The binder covered a largely helical patch on a tetratricopeptide repeat-containing protein from Myroides marinus. Lysines lined one stretch of this surface, followed by aspartates, a tyrosine and a histidine, with the target's C-terminal residues nearby.

Target sequence: MSIECIRHIENSCEIKQRLALEQESQNNYTVAINYYLEALGRIELLCSSYNAYIELGPSLYIQYIETSLKLAKLYKKEDHYDKYHAVIHKIKSFIINLKSTLNNNKTILNQLNSITEKIN

The binder was an antibody Fv, beginning as: VH: QVQLQESGPGLVAPSQSLSITCTVSGFSLSIRSVNWVRQPPGKGLEWLGMIITSGRTFYNSALKSRLSISKDNSKSQVFLKMNSLHTDDTARYYCARGLGSRGLYWGQGTTLTVSS VL: DIVLTQSPASLSASVGETVTITCRASGNIDDELAWYQQKQGKSPQLLVYYADSLEDGVPSRFSGSGSGTQYSLKINSLQPEDFGSYYCQHSYSYPWTFGGGTKLEIK

Predicted structure:
Amino acid sequence: MSIECIRHIENSCEIKQRLALEQESQNNYTVAINYYLEALGRIELLCSSYNAYIELGPSLYIQYIETSLKLAKLYKKEDHYDKYHAVIHKIKSFIINLKSTLNNNKTILNQLNSITEKIN
Amino acid sequence: QVQLQESGPGLVAPSQSLSITCTVSGFSLSIRSVNWVRQPPGKGLEWLGMIITSGRTFYNSALKSRLSISKDNSKSQVFLKMNSLHTDDTARYYCARGLGSRGLYWGQGTTLTVSS
Amino acid sequence: DIVLTQSPASLSASVGETVTITCRASGNIDDELAWYQQKQGKSPQLLVYYADSLEDGVPSRFSGSGSGTQYSLKINSLQPEDFGSYYCQHSYSYPWTFGGGTKLEIK
């Protein structure tokens, strides 16, 4: 994946997250959900690339978790509890894998622990 | 028009089991969650549990061992079962449609008296 | 379990007065709080959802506020039909819980 491609995907993700937040603030939850799903698709592409990880750093994983939690919250607001629980399960599994992979990065581990305490 | 209507036995002896049926109309159980809440006479509201669209259930921690919630989507019915009744279980029992962040839309409730 | 503590447990006020009922959570509930009104012999009715959003058809003299662990329901210019009981309820984590209720009596 080229550096230009990485930056384009990152920019597109930021746009989708901003659109999602705007729609969410207007209580347009169905539209906000769609924008968060588009943002997550872009983050997942970046997470699957080694050179995207080198370019953007491990904060990319925190962004994935935080964006997924925003999506889960909207599913809950719409009474979509099955989708809410599926996203929460996916986040918990991802955090477990990250803790084993990034066990020497105390800053990220502290962030992951803080997030885990909020997931209930 | 959305309606939820509870029906149950009214009077039950201690140690017996309760079964209450919630019949819904105006919405589908394949789309919305349903909650159960009770209110003892002159007291506050107590959440009992919820069934979500897949049939998965969540319960009040203190009552979990005695409660069972189930549903039949084709009959538009949700069922509350509670075992090992005692007089403290005397209450008005409500079913309520989940509205996500908008909370609950309540039925009229049905009264259960547990008395020898 | 998250415990919701309502204050006061009972309240007497005159028509035209403004009252505030509080709901304190034992942990963060991230605005996932609803307020219900229950008149004698009736089912609870939703007033406010997501801490500060007014349900359609509820008079504008009702308002909700708060965040984190501290929430309030305010009733401006009390009317005779406002007497009854008020409950807060969270949906943040399982089990969901209700506050103990506030009985509002009109003088």

Binder residues are marked HC (heavy chain) or LC (light chain), unmarked residues belong to the target, and numbering runs sequentially along each chain. All structures, and all gains, losses and ties, were computational estimates rather than measurements.

The starting design served as the initial running best. The first variant swapped HC Ser33 to Asn, HC Arg56 to Asn and HC Ser101 to Trp. HC Ser33 had hydrogen-bonded to Asp79, HC Arg56 had grazed His85, and HC Ser101 had lain against Lys77, bonding backbone to backbone. By the model's reckoning, this was a far weaker binder than the running best. It could not be placed reliably on the target. Crowding by the bulky tryptophan was one possibility, but no swap could be singled out.

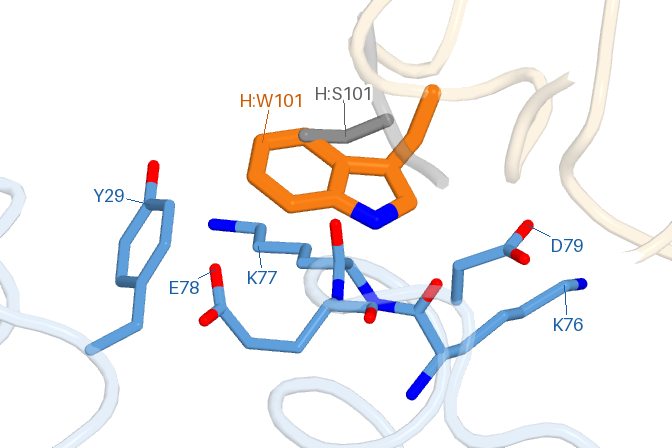
HC Ser101 to Trp, overlaid on the earlier pose near Lys76, Lys77 and Asp79, with the old side chain gray, the new one orange and target residues blue. The close-ups each come from a single predicted structure, whose polar contacts are dashed; some don't hold up in repeat predictions, and the text doesn't count them.

Next, HC Ser33 to Thr alone changed that hydrogen-bond partner of Asp79. For this binder, the swap was predicted to be binding-neutral, and it was not kept. Threonine preserved the bonds and added packing against Asp79 and Tyr81. The shared hydroxyl probably mattered more than the extra methyl.

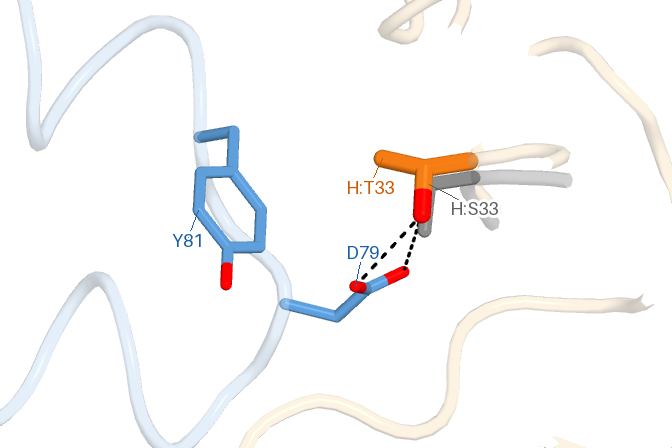
HC Ser33 to Thr, beside Asp79 and Tyr81.

LC Tyr92 to His replaced a CDR-L3 residue whose backbone bonded to Lys76 and whose side chain bonded to the backbone of Lys118. In summary, the prediction was a neutral change, so tyrosine stayed. Histidine kept the Lys76 bond and traded Lys118 for bonding and packing with Asn120, apparently an even exchange.

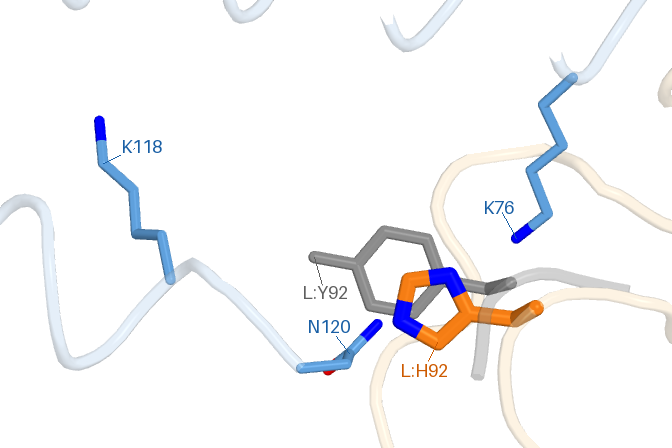
LC Tyr92 to His, with Lys76, Lys118 and Asn120.

LC Trp96 to Phe altered a CDR-L3 ring that rested against Tyr81. Swapped into the running best, it boosted predicted binding and was carried forward. Phenylalanine packed against the same tyrosine. The contacts did not explain the gain, though a smaller ring may have fitted more comfortably.

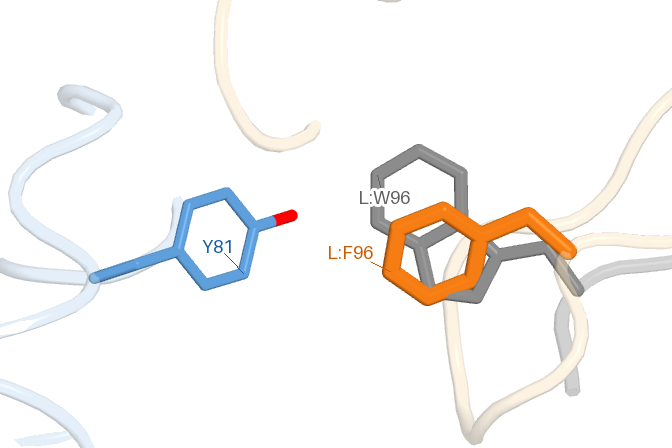
LC Trp96 to Phe, next to Tyr81.

HC Gly98 to Arg put a long, positive side chain where CDR-H3 had only brushed Asp79. The result was likely a poorer binder than the running best, by computation, and was dropped. Arginine formed a salt bridge with Asp79 and packed against it and Tyr81, but the backbone bond from HC Gly100 to Asp79 disappeared. Accommodating arginine may have strained the loop, costing more than the charge pair returned.

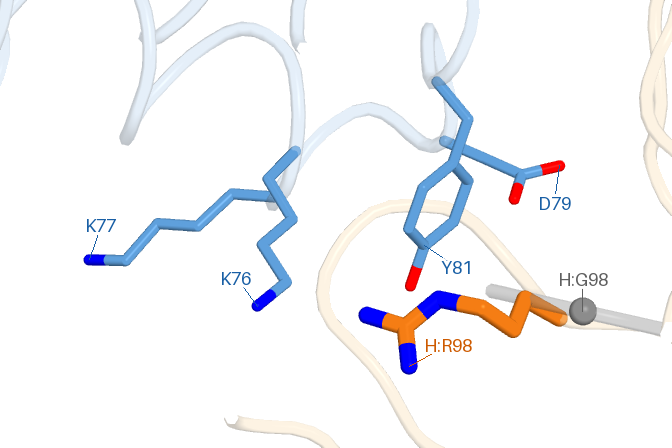
HC Gly98 to Arg, among Lys76, Lys77, Asp79 and Tyr81.

HC Thr53 to Arg changed a CDR-H2 residue that bonded to Asp82 through both backbone and side chain. The model rated this variant about as good a binder as the running best, which stood. Arginine left Asp82 to bond and pack with His80, perhaps making up the loss.

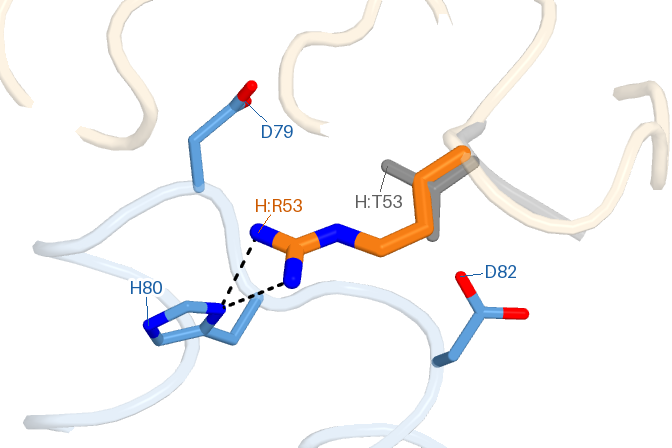
HC Thr53 to Arg, with Asp79, His80 and Asp82.

Another variant combined HC Ile31 to Lys, HC Ser101 to Leu and HC Arg102 to Lys. HC Ile31 had skimmed Asp79 and HC Arg102 had skimmed Lys77, while HC Ser101 packed against Lys77, its backbone now bonded to that of Lys76. Together the swaps helped predicted binding, and all entered the running best. HC Leu101 lay against Lys76 and Lys77, HC Lys31 remained marginal, and HC Lys102 made no lasting contact. Meanwhile, Lys73 gained a bond to the backbone of LC Asp30 and a salt bridge with LC Glu32. Leucine plausibly suited the greasy stems of the lysines, but the credit belonged to the set.

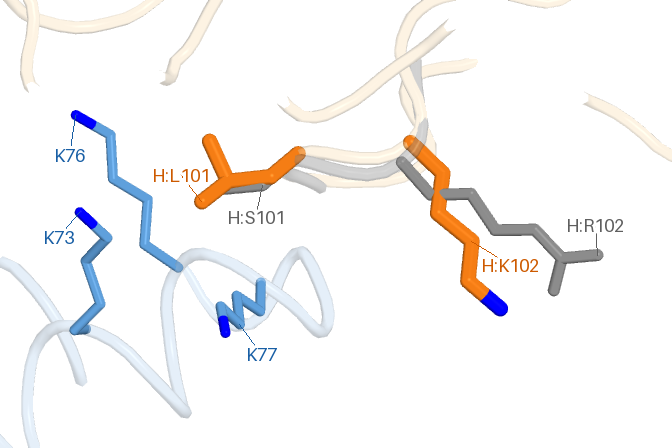
HC Ser101 to Leu and HC Arg102 to Lys, near Lys73, Lys76 and Lys77.

HC Ser33 to Asp, HC Ile52 to Tyr and HC Leu101 to Ser then came together. The old residues had respectively bonded to Asp79, packed against Tyr81 and Asp82, and lain along Lys76 and Lys77. The computed verdict was a large setback, with no trustworthy bound arrangement. Placing aspartate beside Asp79 could have caused repulsion, and tyrosine may have been too large, but neither was tested alone.

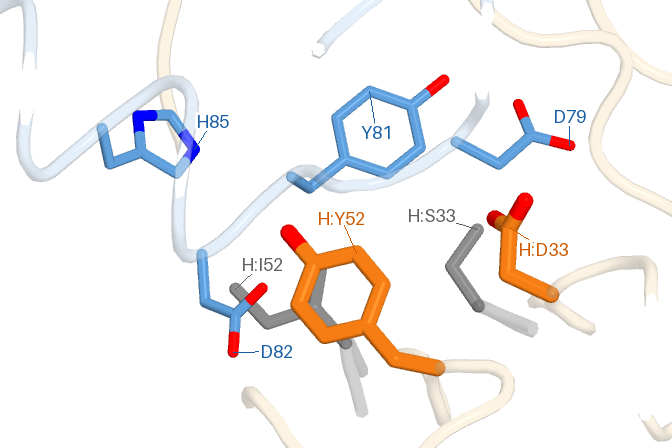
HC Ile52 to Tyr and HC Ser33 to Asp, with Asp79, Tyr81, Asp82 and His85.

HC Ile52 to Leu made a subtler change to the CDR-H2 side chain resting on Tyr81 and Asp82. Introduced into the running best, it impaired modelled binding and was discarded. Leucine touched the same partners, so the contacts offered no explanation. Since the two residues are isomers, the site probably preferred isoleucine's branching near the backbone.

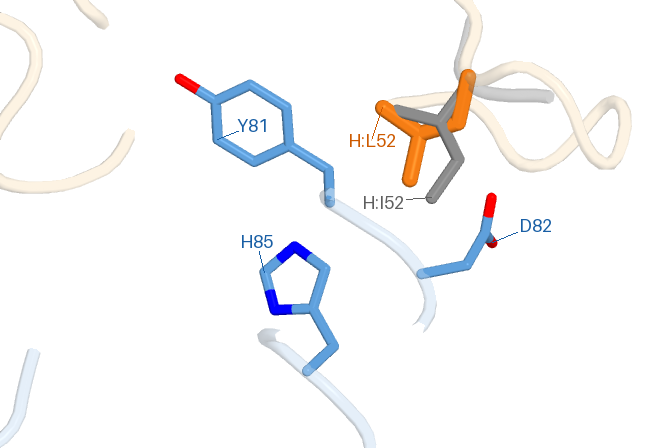
HC Ile52 to Leu, near Tyr81, Asp82 and His85.

LC Ser53 to Asn changed a CDR-L2 position with no regular target partner. The variant was expected to be on par with the running best and was not adopted. Asparagine also stayed clear of the target, and LC Ser93 lost its packing against Asn120 at no apparent cost.

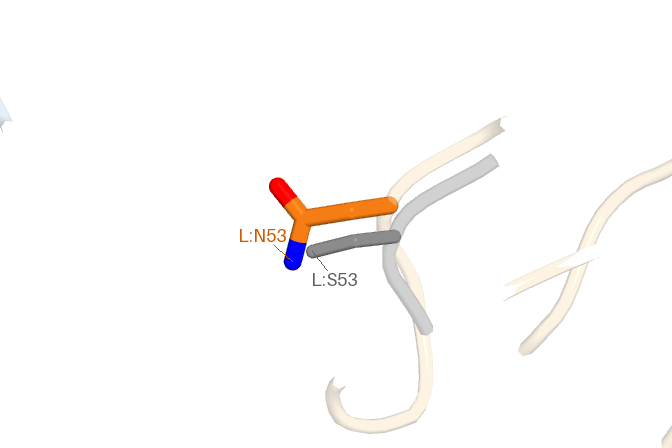
LC Ser53 to Asn, with no target residue close enough to draw.

LC Ser93 to Asn changed the residue that leaned on Asn120. By the model's estimate, it bound about as well as the running best, so serine remained. Asparagine held no persistent contact, again suggesting that this touch contributed little.

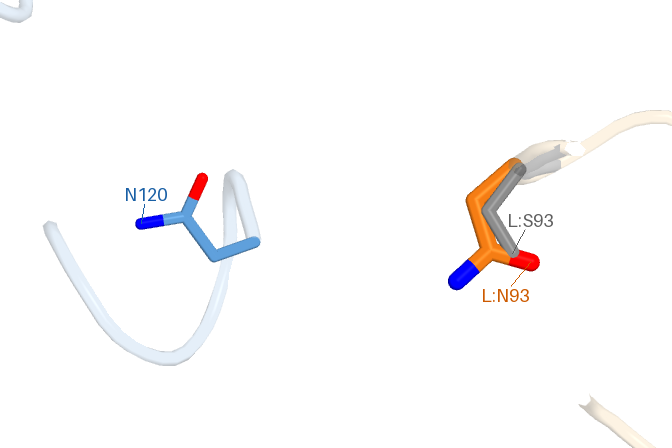
LC Ser93 to Asn, near Asn120.

A further variant joined HC Ser54 to His, HC Phe58 to Asn and LC Glu32 to Gln. HC Ser54 had bonded to Asp82, HC Phe58 had packed against His85, and LC Glu32 had formed salt bridges with Lys73 and Lys76. The combination severely hindered predicted binding and was set aside. HC His54 merely rested on Asp82, HC Asn58 hardly reached His85, and LC Gln32 offered only a hydrogen bond to Lys76. HC Arg56 gained packing with His85, but the bonds from HC Thr53 to Asp82 and LC Asp30 to Lys73 vanished. Hydrogen bonding, ring packing and charge pairing all suffered, and their shares could not be separated.

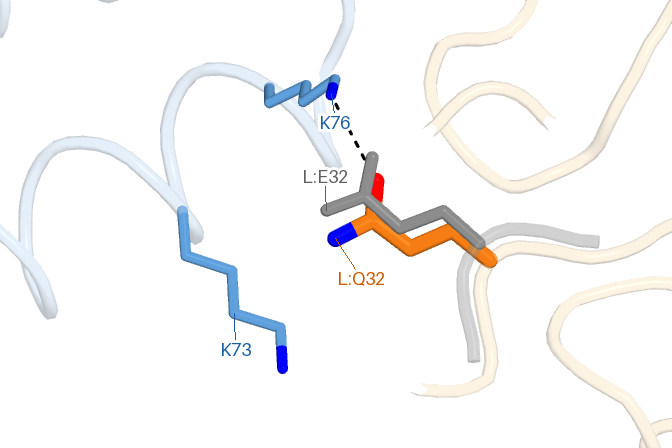
LC Glu32 to Gln, facing Lys73 and Lys76.

LC Tyr94 to Leu replaced a CDR-L3 side chain that both bonded to and packed against His85. The prediction amounted to a major setback, so tyrosine was retained. Leucine found no stable partner, presumably lacking both the reach and the hydroxyl that this histidine favored.

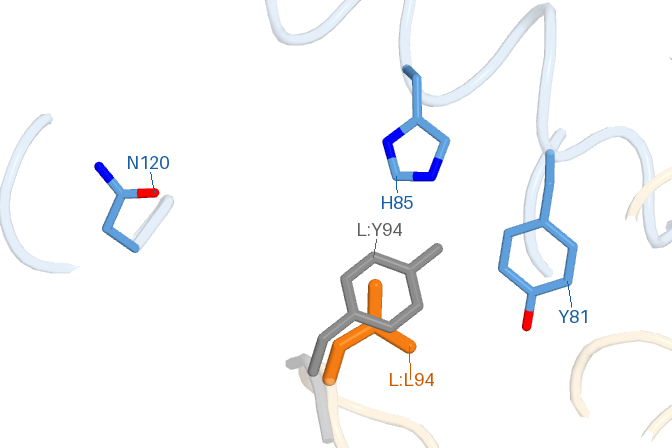
LC Tyr94 to Leu, with Tyr81, His85 and Asn120.

HC Leu104 to Thr changed a CDR-H3 residue that stood clear of the target. Placed in the running best, it boosted computed binding and was kept. Threonine made no sustained contact either, but Asp79 gained a salt bridge with HC Arg32 and packing from HC Leu101. HC Leu101 left Lys76, the HC Gly100 bond to Asp79 was lost, and LC Glu32 released Lys73. The benefit was probably indirect, through a resettling of the loop.

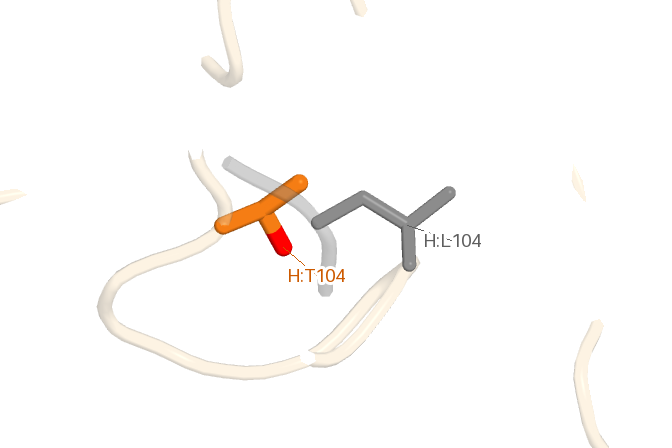
HC Leu104 to Thr, with the old binder overlaid on the new pose and no target residue close enough to draw.

LC Tyr92 to Leu revisited the residue bonded to Lys76 and Lys118, which now also lay against Asn120. This variant was modelled as roughly level with the running best and was not taken up. Only its backbone bond to Lys76 survived, and LC Phe96 lost its packing against Tyr81. As with histidine, the backbone seemed to matter more here than the side chain.

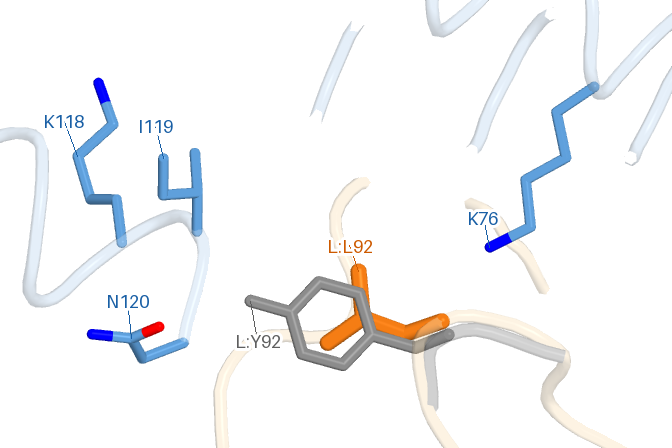
LC Tyr92 to Leu, with Lys76, Lys118, Ile119 and Asn120.

The overall best carried HC Ile31 to Lys, HC Ser101 to Leu, HC Arg102 to Lys, HC Leu104 to Thr and LC Trp96 to Phe. It was predicted to bind far better than the start, through a confidently modelled interface.

Its sequence was: VH: QVQLQESGPGLVAPSQSLSITCTVSGFSLSKRSVNWVRQPPGKGLEWLGMIITSGRTFYNSALKSRLSISKDNSKSQVFLKMNSLHTDDTARYYCARGLGLKGTYWGQGTTLTVSS VL: DIVLTQSPASLSASVGETVTITCRASGNIDDELAWYQQKQGKSPQLLVYYADSLEDGVPSRFSGSGSGTQYSLKINSLQPEDFGSYYCQHSYSYPFTFGGGTKLEIK

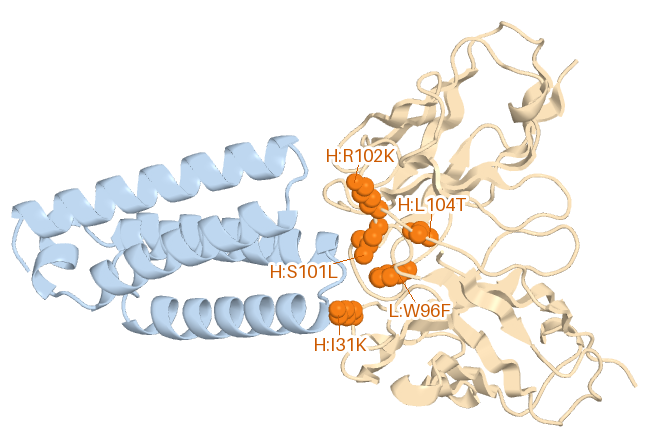
The whole final complex, with the target pale blue, the binder pale orange and side chains that differ from the start as orange spheres.

Overall, the predictions favored matching each part of the patch with its own chemistry. Lys73 and Lys76 were met by acidic LC Asp30 and LC Glu32, with backbone bonds to Lys76 from LC Ser91 and LC Tyr92. Asp79 was served by positive HC Arg32 and a small hydroxyl residue at HC 33, and Asp82 by HC Ser54 and the more replaceable HC Thr53. Around Tyr81, shape appeared to count, with isoleucine preferred to leucine at HC 52 and phenylalanine to tryptophan at LC 96. His85 called for tyrosine at LC 94, with HC Phe58 alongside. Contacts with Lys118 and Asn120 looked negotiable, while threonine at HC 104 was favored without touching the target. The predictions argued against arginine at HC 98, leucine at LC 94, and giving up the partners of Asp82, His85 and the lysines together. They also counselled caution with asparagine or aspartate at HC 33, although those were only tried alongside other swaps.